Replacements in a minibinder against a BolA family protein

The target is a BolA family transcriptional regulator from Alphaproteobacteria, or possibly one domain of it. Its site combines an exposed strand edge, a neighbouring helix with both hydrophobic and charged side chains, and nearby histidines.

Target sequence: MGKIAAAIKEKLTIAFNPSQLEVRDESHKHAGHAGHAAHAAEHGSSGESHFHVIIRSEKFDGLSRLAKHRAVMEVLDEEMKLIHAFSLDADC

Starting minibinder, 63 residues: QELKLRYTIKNSKDEPVEIFSFNSKDGVYVLIFYKNRVYIVYVKKGGERIFIEGDLEIIFRLD

Backbone model:
Amino acid sequence: MGKIAAAIKEKLTIAFNPSQLEVRDESHKHAGHAGHAAHAAEHGSSGESHFHVIIRSEKFDGLSRLAKHRAVMEVLDEEMKLIHAFSLDADC
Amino acid sequence: QELKLRYTIKNSKDEPVEIFSFNSKDGVYVLIFYKNRVYIVYVKKGGERIFIEGDLEIIFRLD
């Protein structure tokens, strides 16, 4: 598990105490894309450019779909600046 | 100065896409709802970000 993936998992666990948390590195699915090439140039070819995260937490109860995703983004402020793209499935 | 996010979309299959943004101190977070997934990218102040997924290409610029 890479450094960025470990940080995402740790921060989301602490912030949301989730019942389900999956952090999948999907960089291999984007290895030929222009976005991946730009990310590699920007970050020195870290290899961790694209993630898919599934998170389920009771702390999302009462939040709109937009608010749930915003809450996750605010926790991952540093990581969002280091990766190219992040896909998220956040729900209760 | 207020942060202004601009973007250009190429969506060759004309599939539904929704874009939302949130300001932060140093840039803008962008949420992209596309093909039942939610993608998030960060655009630095004064920067540019290219998002490519399938037949969707978006170029973001933040002045």

All structures and changes in binding here come from computation, not from measurement.

At the start, binder strand 4 pairs with the target's strand edge, with backbone hydrogen bonds from Val38 to target Leu88 and from Ile40 to target Phe86. Binder Phe20 and Phe22 on strand 2, and Tyr29, Leu31 and Phe33 on strand 3, cover the target helix. Binder strand 5 reaches target His30 and His84. Every replacement below is in the binder.

Step 1 combines p.Phe20Val, p.Val38Ile and p.Ile40Thr, which have a neutral predicted influence on binding. Val20 nearly loses target Leu66, and Thr40 gives up packing against target Phe86 and Leu88, while Ile38 adds contact with target Arg65. The backbone pairing survives, which may explain the tolerance. The starting design remains the best design so far.

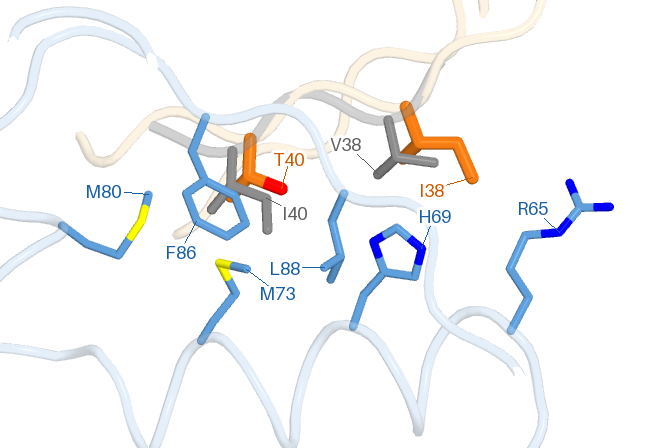
Replacements p.Ile40Thr and p.Val38Ile with target Arg65, His69, Met73, Met80, Phe86 and Leu88, showing old side chains in gray, new ones in orange and target residues in blue. These views use one predicted model apiece and draw its polar contacts as dashes; only those that persist from model to model count as bonds in the text.

In step 2, the predicted affinity of the p.Phe22Arg, p.Arg37Gln variant comes out even with the best design so far. Arg22 forms a salt bridge with target Glu74 but sits near the like charge of target Arg70, effects that may offset each other. On strand 4, Gln37 loses the arginine's salt bridge to target Glu26 and hydrogen bonds to target His52 and Ser87. Neither replacement is kept.

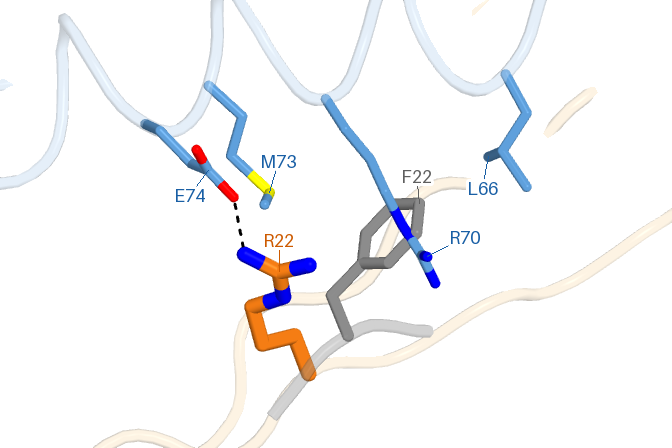
Replacement p.Phe22Arg with target Leu66, Arg70, Met73 and Glu74.

In step 3, p.Phe20Tyr, p.Phe33Glu and p.Tyr42Leu are together predicted to be neutral for binding. Tyr20 has no stable partner, and Leu42 on strand 4 only grazes target Met80 and Lys81. Glu33 exchanges packing against target Arg65 for a salt bridge, perhaps compensating. The starting design stays.

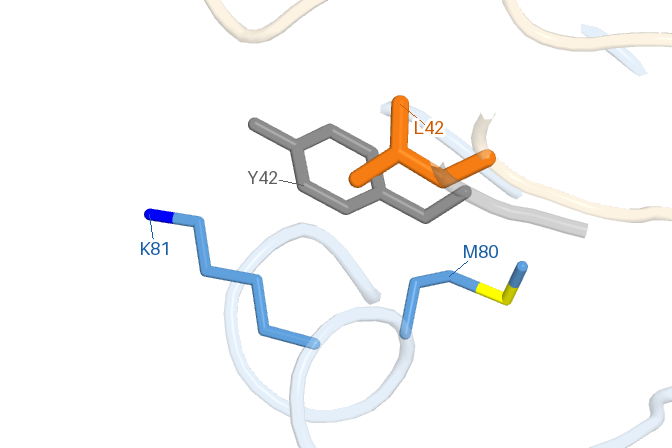
Replacement p.Tyr42Leu with target Met80 and Lys81.

The step 4 variant, with p.Arg37Asn, p.Tyr39His, p.Tyr42Asp and p.Ile50Leu, is predicted to perform worse than the best design so far. It cannot be placed reliably on the target, so its contacts are unknown. Asparagine and aspartate are poor strand formers and may unsettle strand 4.

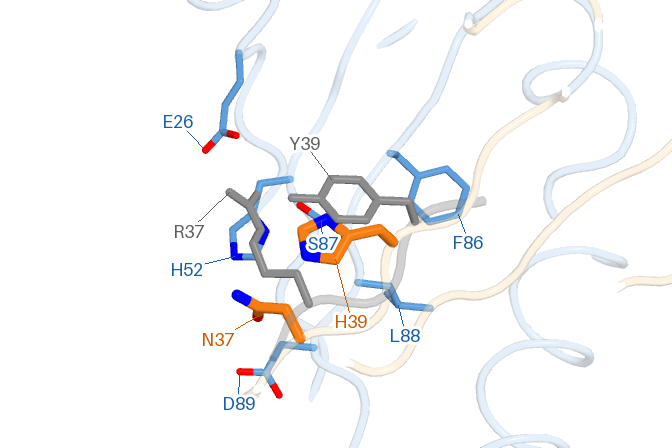
Replacements p.Arg37Asn and p.Tyr39His with target Glu26, His52 and Ser87.

For step 5, with p.Phe20Asp, p.Leu31Ile, p.Arg37Gly and p.Tyr39Leu, computed affinity declines from the best design so far. Again no dependable complex emerges. Losing the aromatic rings that lay against target Leu66 and Ser87, and adding a flexible glycine, could each contribute.

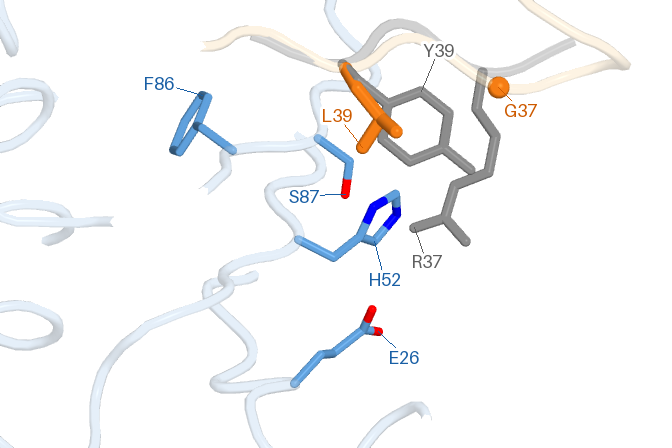
Replacements p.Arg37Gly and p.Tyr39Leu with target Glu26, His52, Phe86 and Ser87.

The step 6 mutant, carrying p.Phe22Asp, p.Asp26Glu, p.Val38Tyr and p.Glu53Asn, is expected to bind less avidly than the best design so far. Its placement is also uncertain. Aspartate may suit the patch around target Leu66 and Met73 poorly, and tyrosine may crowd the strand pairing. The starting design still stands.

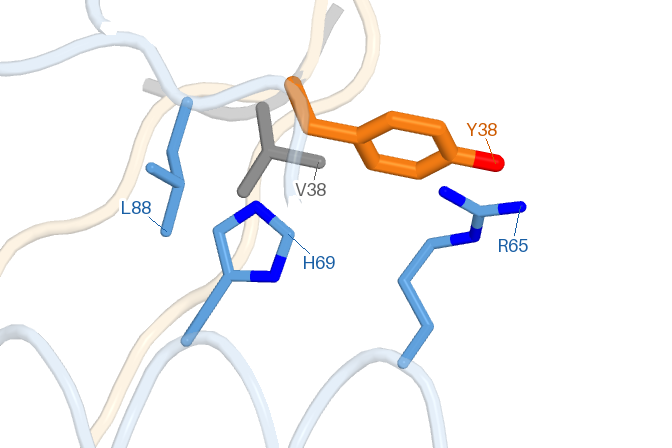
Replacement p.Val38Tyr with target Arg65, His69 and Leu88.

Step 7 introduces p.Phe20Glu, p.Phe22Trp, p.Val38Gly and p.Ile40Thr, which together are predicted to favor binding. Trp22 puts a larger ring on target Leu66, Arg70 and Met73, and Glu20 still rests against target Leu66. Gly38 and Thr40 shed some packing but keep the backbone pairing. Binder Phe33 now reaches target His69, possibly using room left by the valine, and binder Glu18 forms a salt bridge with target Arg65. All four are carried forward, with no way to divide the credit.

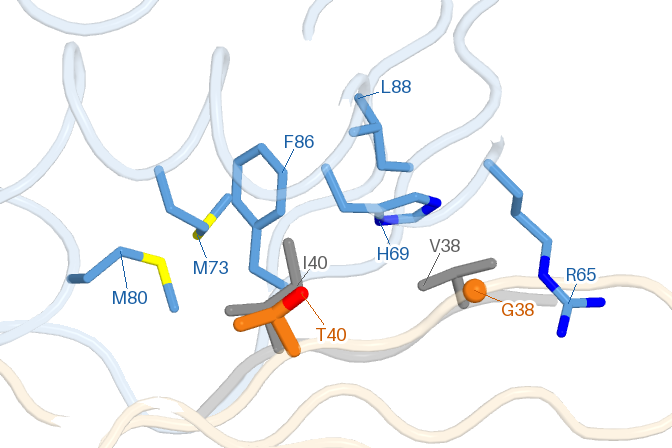
Replacements p.Ile40Thr and p.Val38Gly with target Arg65, His69, Met73, Phe86 and Leu88.

In step 8, the modelled affinity of the p.Arg49Lys, p.Ile59Thr variant comes out ahead of the best design so far. On strand 5, Arg49 hydrogen bonded to target His84, whereas Lys49 bonds to the backbone of both target Ile83 and His84, a natural fit for an ammonium group. Binder Lys44 also gains a salt bridge with target Glu42. Position 59, on strand 6, has no lasting target contact before or after. Both replacements are kept.

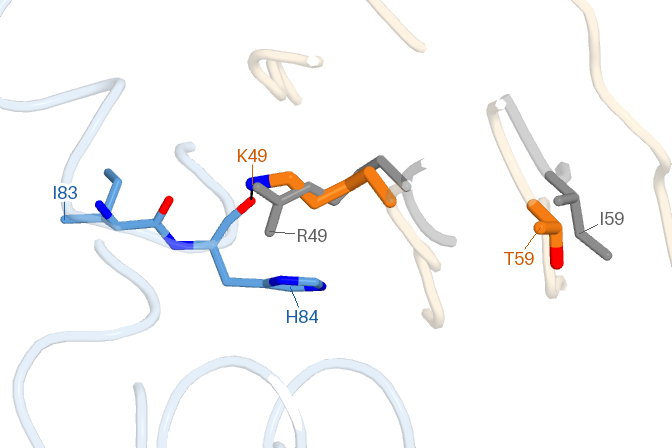
Replacements p.Arg49Lys and p.Ile59Thr with target Ile83 and His84.

In step 9, p.Leu31Ala, p.Lys44Gln and p.Ile52His are together computed to be beneficial. Ala31 withdraws from target His69, which now packs against binder Trp22 and hydrogen bonds to binder Thr40, suggesting that the small side chain lets its neighbours settle closer. Gln44 gives up the salt bridge with target Glu42. Binder His52 on strand 5 lies against target His33, as the isoleucine did, but now offers a polar ring. All three are kept.

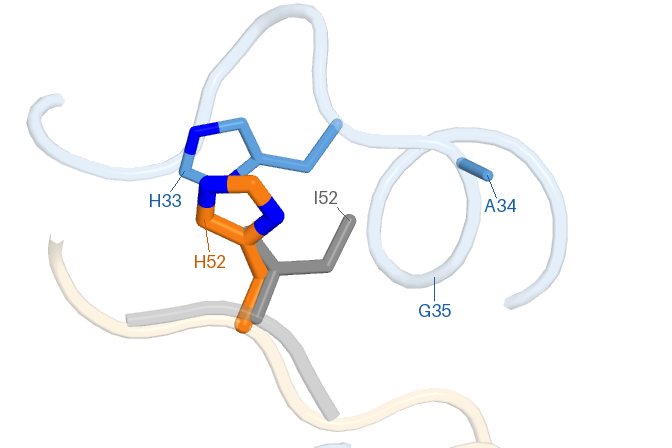
Replacement p.Ile52His with target His33, Ala34 and Gly35.

The step 10 variant, with p.Glu20Tyr, p.Gly38Leu, p.Tyr42Gln and p.His52Thr, is predicted to perform far worse than the best design so far. Leu38 contacts target Arg65 and His69, while binder Trp22 and Phe33 both lose that histidine, so the added bulk may displace better packing. Gln42 only brushes target Met80 and Lys81. Tyr20 and Thr52 keep the old partners.

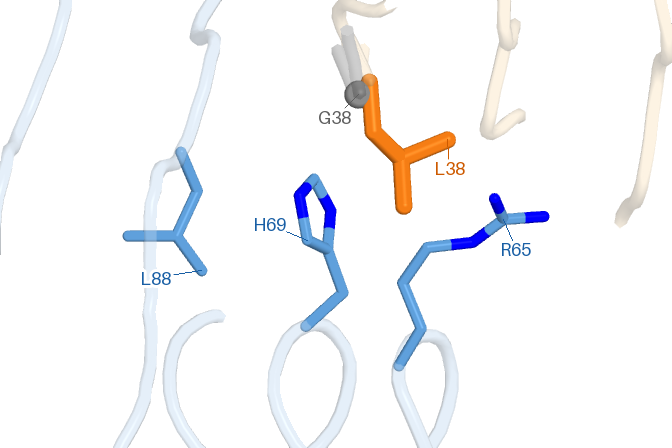
Replacement p.Gly38Leu with target Arg65, His69 and Leu88.

For step 11, with p.Leu3Tyr, p.Phe33Glu, p.Tyr42Phe and p.His52Arg, computed affinity falls steeply from the best design so far. Glu33 forms a salt bridge with target Arg65 but loses target His69, a contact Phe33 did not yet have when glutamate was tolerated in step 3. Arg52 leaves target His33. Either loss could matter, while the loop residue Tyr3 stays off the interface.

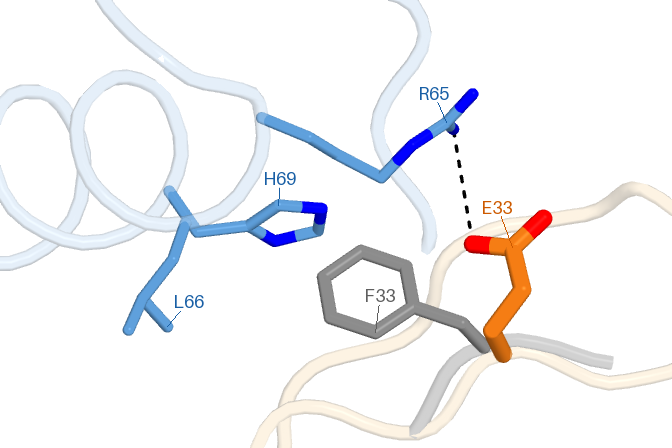
Replacement p.Phe33Glu with target Arg65, Leu66 and His69.

The step 12 mutant, carrying p.Glu15Asp, p.Trp22Phe and p.His52Lys, is expected to bind much less avidly than the best design so far. The smaller Phe22 holds target Arg70 and Met73 but no longer spans to Leu66 and His69. Lys52 still touches target His33, though without a ring, and Asp15 sits in a loop with no stable target partner. Reduced aromatic packing is a plausible cause.

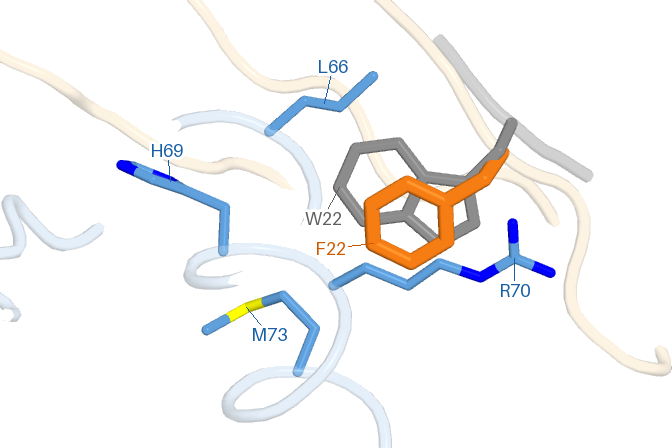
Replacement p.Trp22Phe with target Leu66, His69, Arg70 and Met73.

Step 13 brings p.Ile9Val, p.Gly38Ile and p.His52Arg, which are predicted to strongly disfavor binding. Like leucine before it, Ile38 contacts target Arg65 and His69 while binder Phe33 loses the latter. Isoleucine was tolerated in step 1, but there it replaced valine, so the space was already filled. Arg52 keeps target His33 this time, and Val9 on strand 1 is outside the interface.

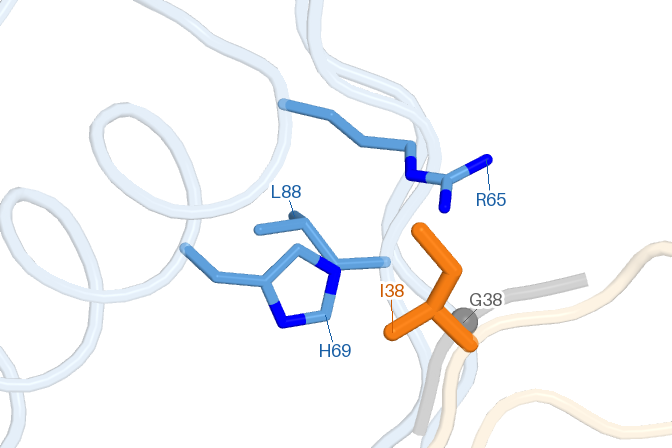
Replacement p.Gly38Ile with target Arg65, His69 and Leu88.

In step 14, the predicted affinity of the p.Phe33Pro, p.Tyr42Phe variant comes out behind the best design so far, still that of step 9. Pro33 loses target His69 and scarcely reaches target Arg65, whose salt bridge to binder Glu18 also disappears. Proline lacks a backbone amide hydrogen and may distort strand 3. Phe42 keeps the tyrosine's partners.

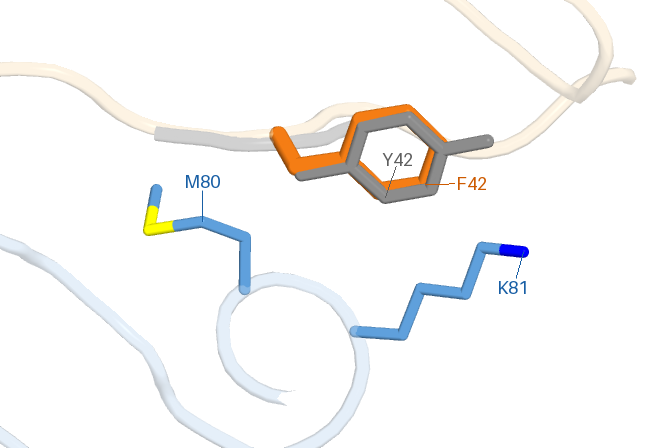
Replacement p.Tyr42Phe with target Met80 and Lys81.

In step 15, p.Tyr39Gln, p.Thr40Asp and p.Tyr42Val are together modelled as detrimental to binding. Asp40 keeps the hydrogen bond to target His69 but loses target Met80 and puts a charge against hydrophobic Met73, probably at a cost. Val42 falls short of target Lys81, while Gln39 still lies against target Ser87. Strand 5 also loses hydrogen bonds to target Ile83 and His30.

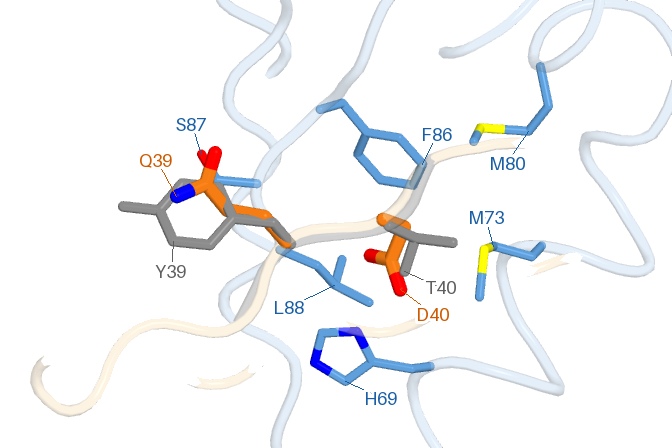
Replacements p.Thr40Asp and p.Tyr39Gln with target His69, Met73, Met80 and Ser87.

The step 16 variant, with p.Glu20Asp, p.Phe33Leu and p.His52Arg, is predicted to perform far worse than the best design so far. Leu33 keeps target Arg65 but loses His69, while Asp20 and Arg52 retain target Leu66 and His33, respectively. The contacts alone hardly explain so large a drop, though every variant that replaces binder His52 has fared similarly.

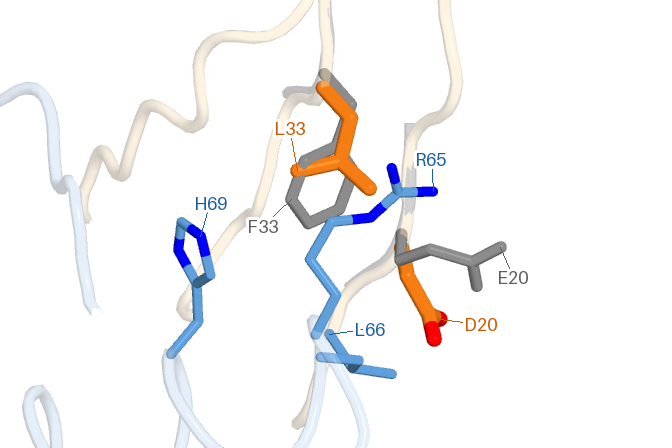
Replacements p.Phe33Leu and p.Glu20Asp with target Arg65, Leu66 and His69.

For step 17, with p.Ala31Leu and p.Tyr42Phe, computed affinity declines from the best design so far. Leu31 regains target Leu66 and His69, but binder Thr40 loses its hydrogen bond to that histidine, supporting the idea that alanine leaves useful room. Phe42 keeps its packing partners, although its missing hydroxyl may contribute. A new salt bridge from binder Asp26 to target Lys81 does not rescue the variant.

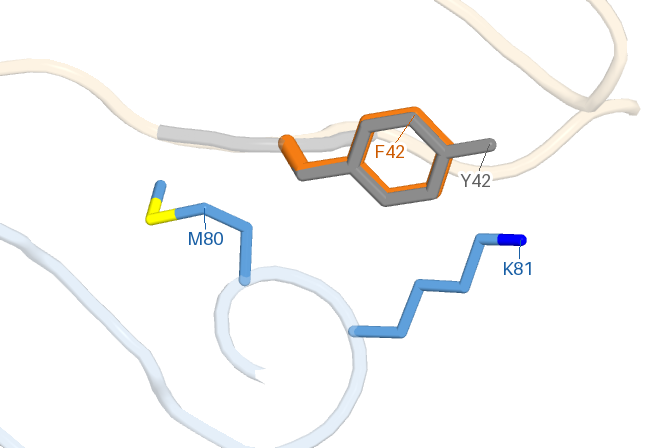
Replacement p.Tyr42Phe beside target Met80 and Lys81.

The step 18 mutant, carrying p.Glu18Leu, p.Glu20Arg, p.Tyr29Phe and p.Glu53Gln, is expected to bind less avidly than the best design so far. Leu18 loses the salt bridge with target Arg65, Phe29 the hydrogen bond to target Asp77, and Gln53 the one to target His30. Arg20 still meets target Leu66. The lost polar interactions probably add up.

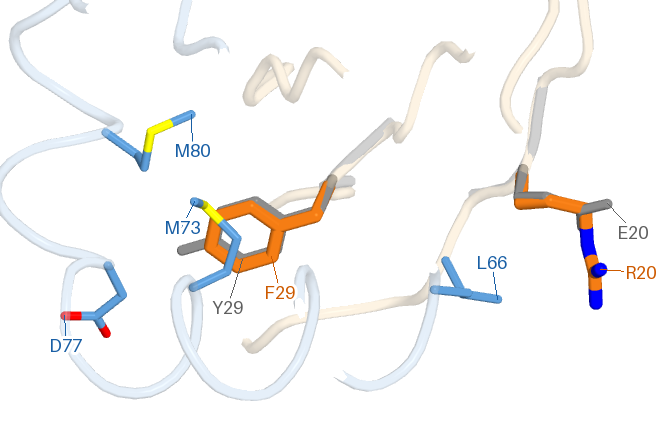
Replacements p.Tyr29Phe and p.Glu20Arg with target Leu66, Met73, Asp77 and Met80.

Step 19 combines p.Trp22Phe, p.Gly38Ile, p.Tyr42Phe and p.Ile50Thr, which are predicted to strongly disfavor binding. Ile38 again contacts target His69, while binder Phe22 and Phe33 do not. Phe42 loses target Met80. Thr50 keeps its backbone hydrogen bond, but binder Lys49 loses its bonds to target Ile83 and His84. Binder His52 is unchanged, so a large drop can occur without replacing it.

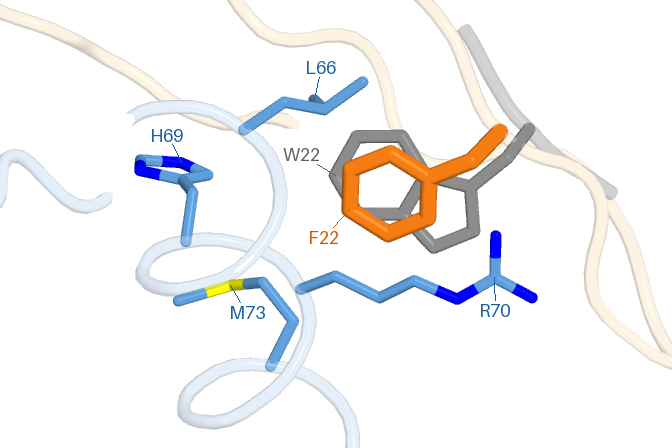
Replacement p.Trp22Phe beside target Leu66, His69, Arg70 and Met73.

The best design overall is that of step 9, which carries the replacements of steps 7, 8 and 9. It is predicted to bind far better than the start, and its interface is modelled with confidence.

Final sequence: QELKLRYTIKNSKDEPVEIESWNSKDGVYVAIFYKNRGYTVYVQKGGEKIFHEGDLEITFRLD

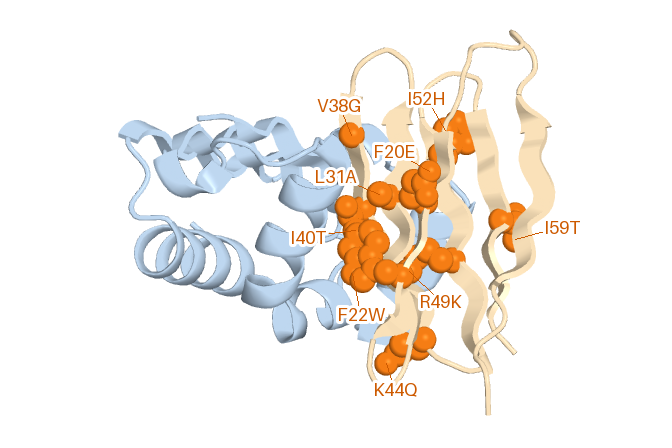
The whole final complex, with the target pale blue, the binder pale orange and side chains that differ from the start as orange spheres.

The predictions favor a binder that pairs its backbone at positions 38 and 40 with target Leu88 and Phe86, and covers the adjacent helix with aromatic rings. Binder Trp22 spans target Leu66, His69, Arg70 and Met73, binder Phe33 meets target Arg65 and His69, and binder Tyr29 and Tyr42 cover the target from Met73 to Lys81. Small residues, binder Gly38 and Ala31, appear to leave room around target His69 for the rings and for a hydrogen bond from binder Thr40. At the rim, the favored binder residues are polar: Glu18 for target Arg65, Lys49 for the backbone of target Ile83 and His84, His52 for target His33, and Glu53 for target His30.

Because replacements always came in groups, these preferences are inferences. With that limit, the predictions favor avoiding bulk at binder positions 31 and 38, a charge at 40, smaller or nonaromatic side chains at 22 and 33 once they reach target His69, and loss of the histidine at 52.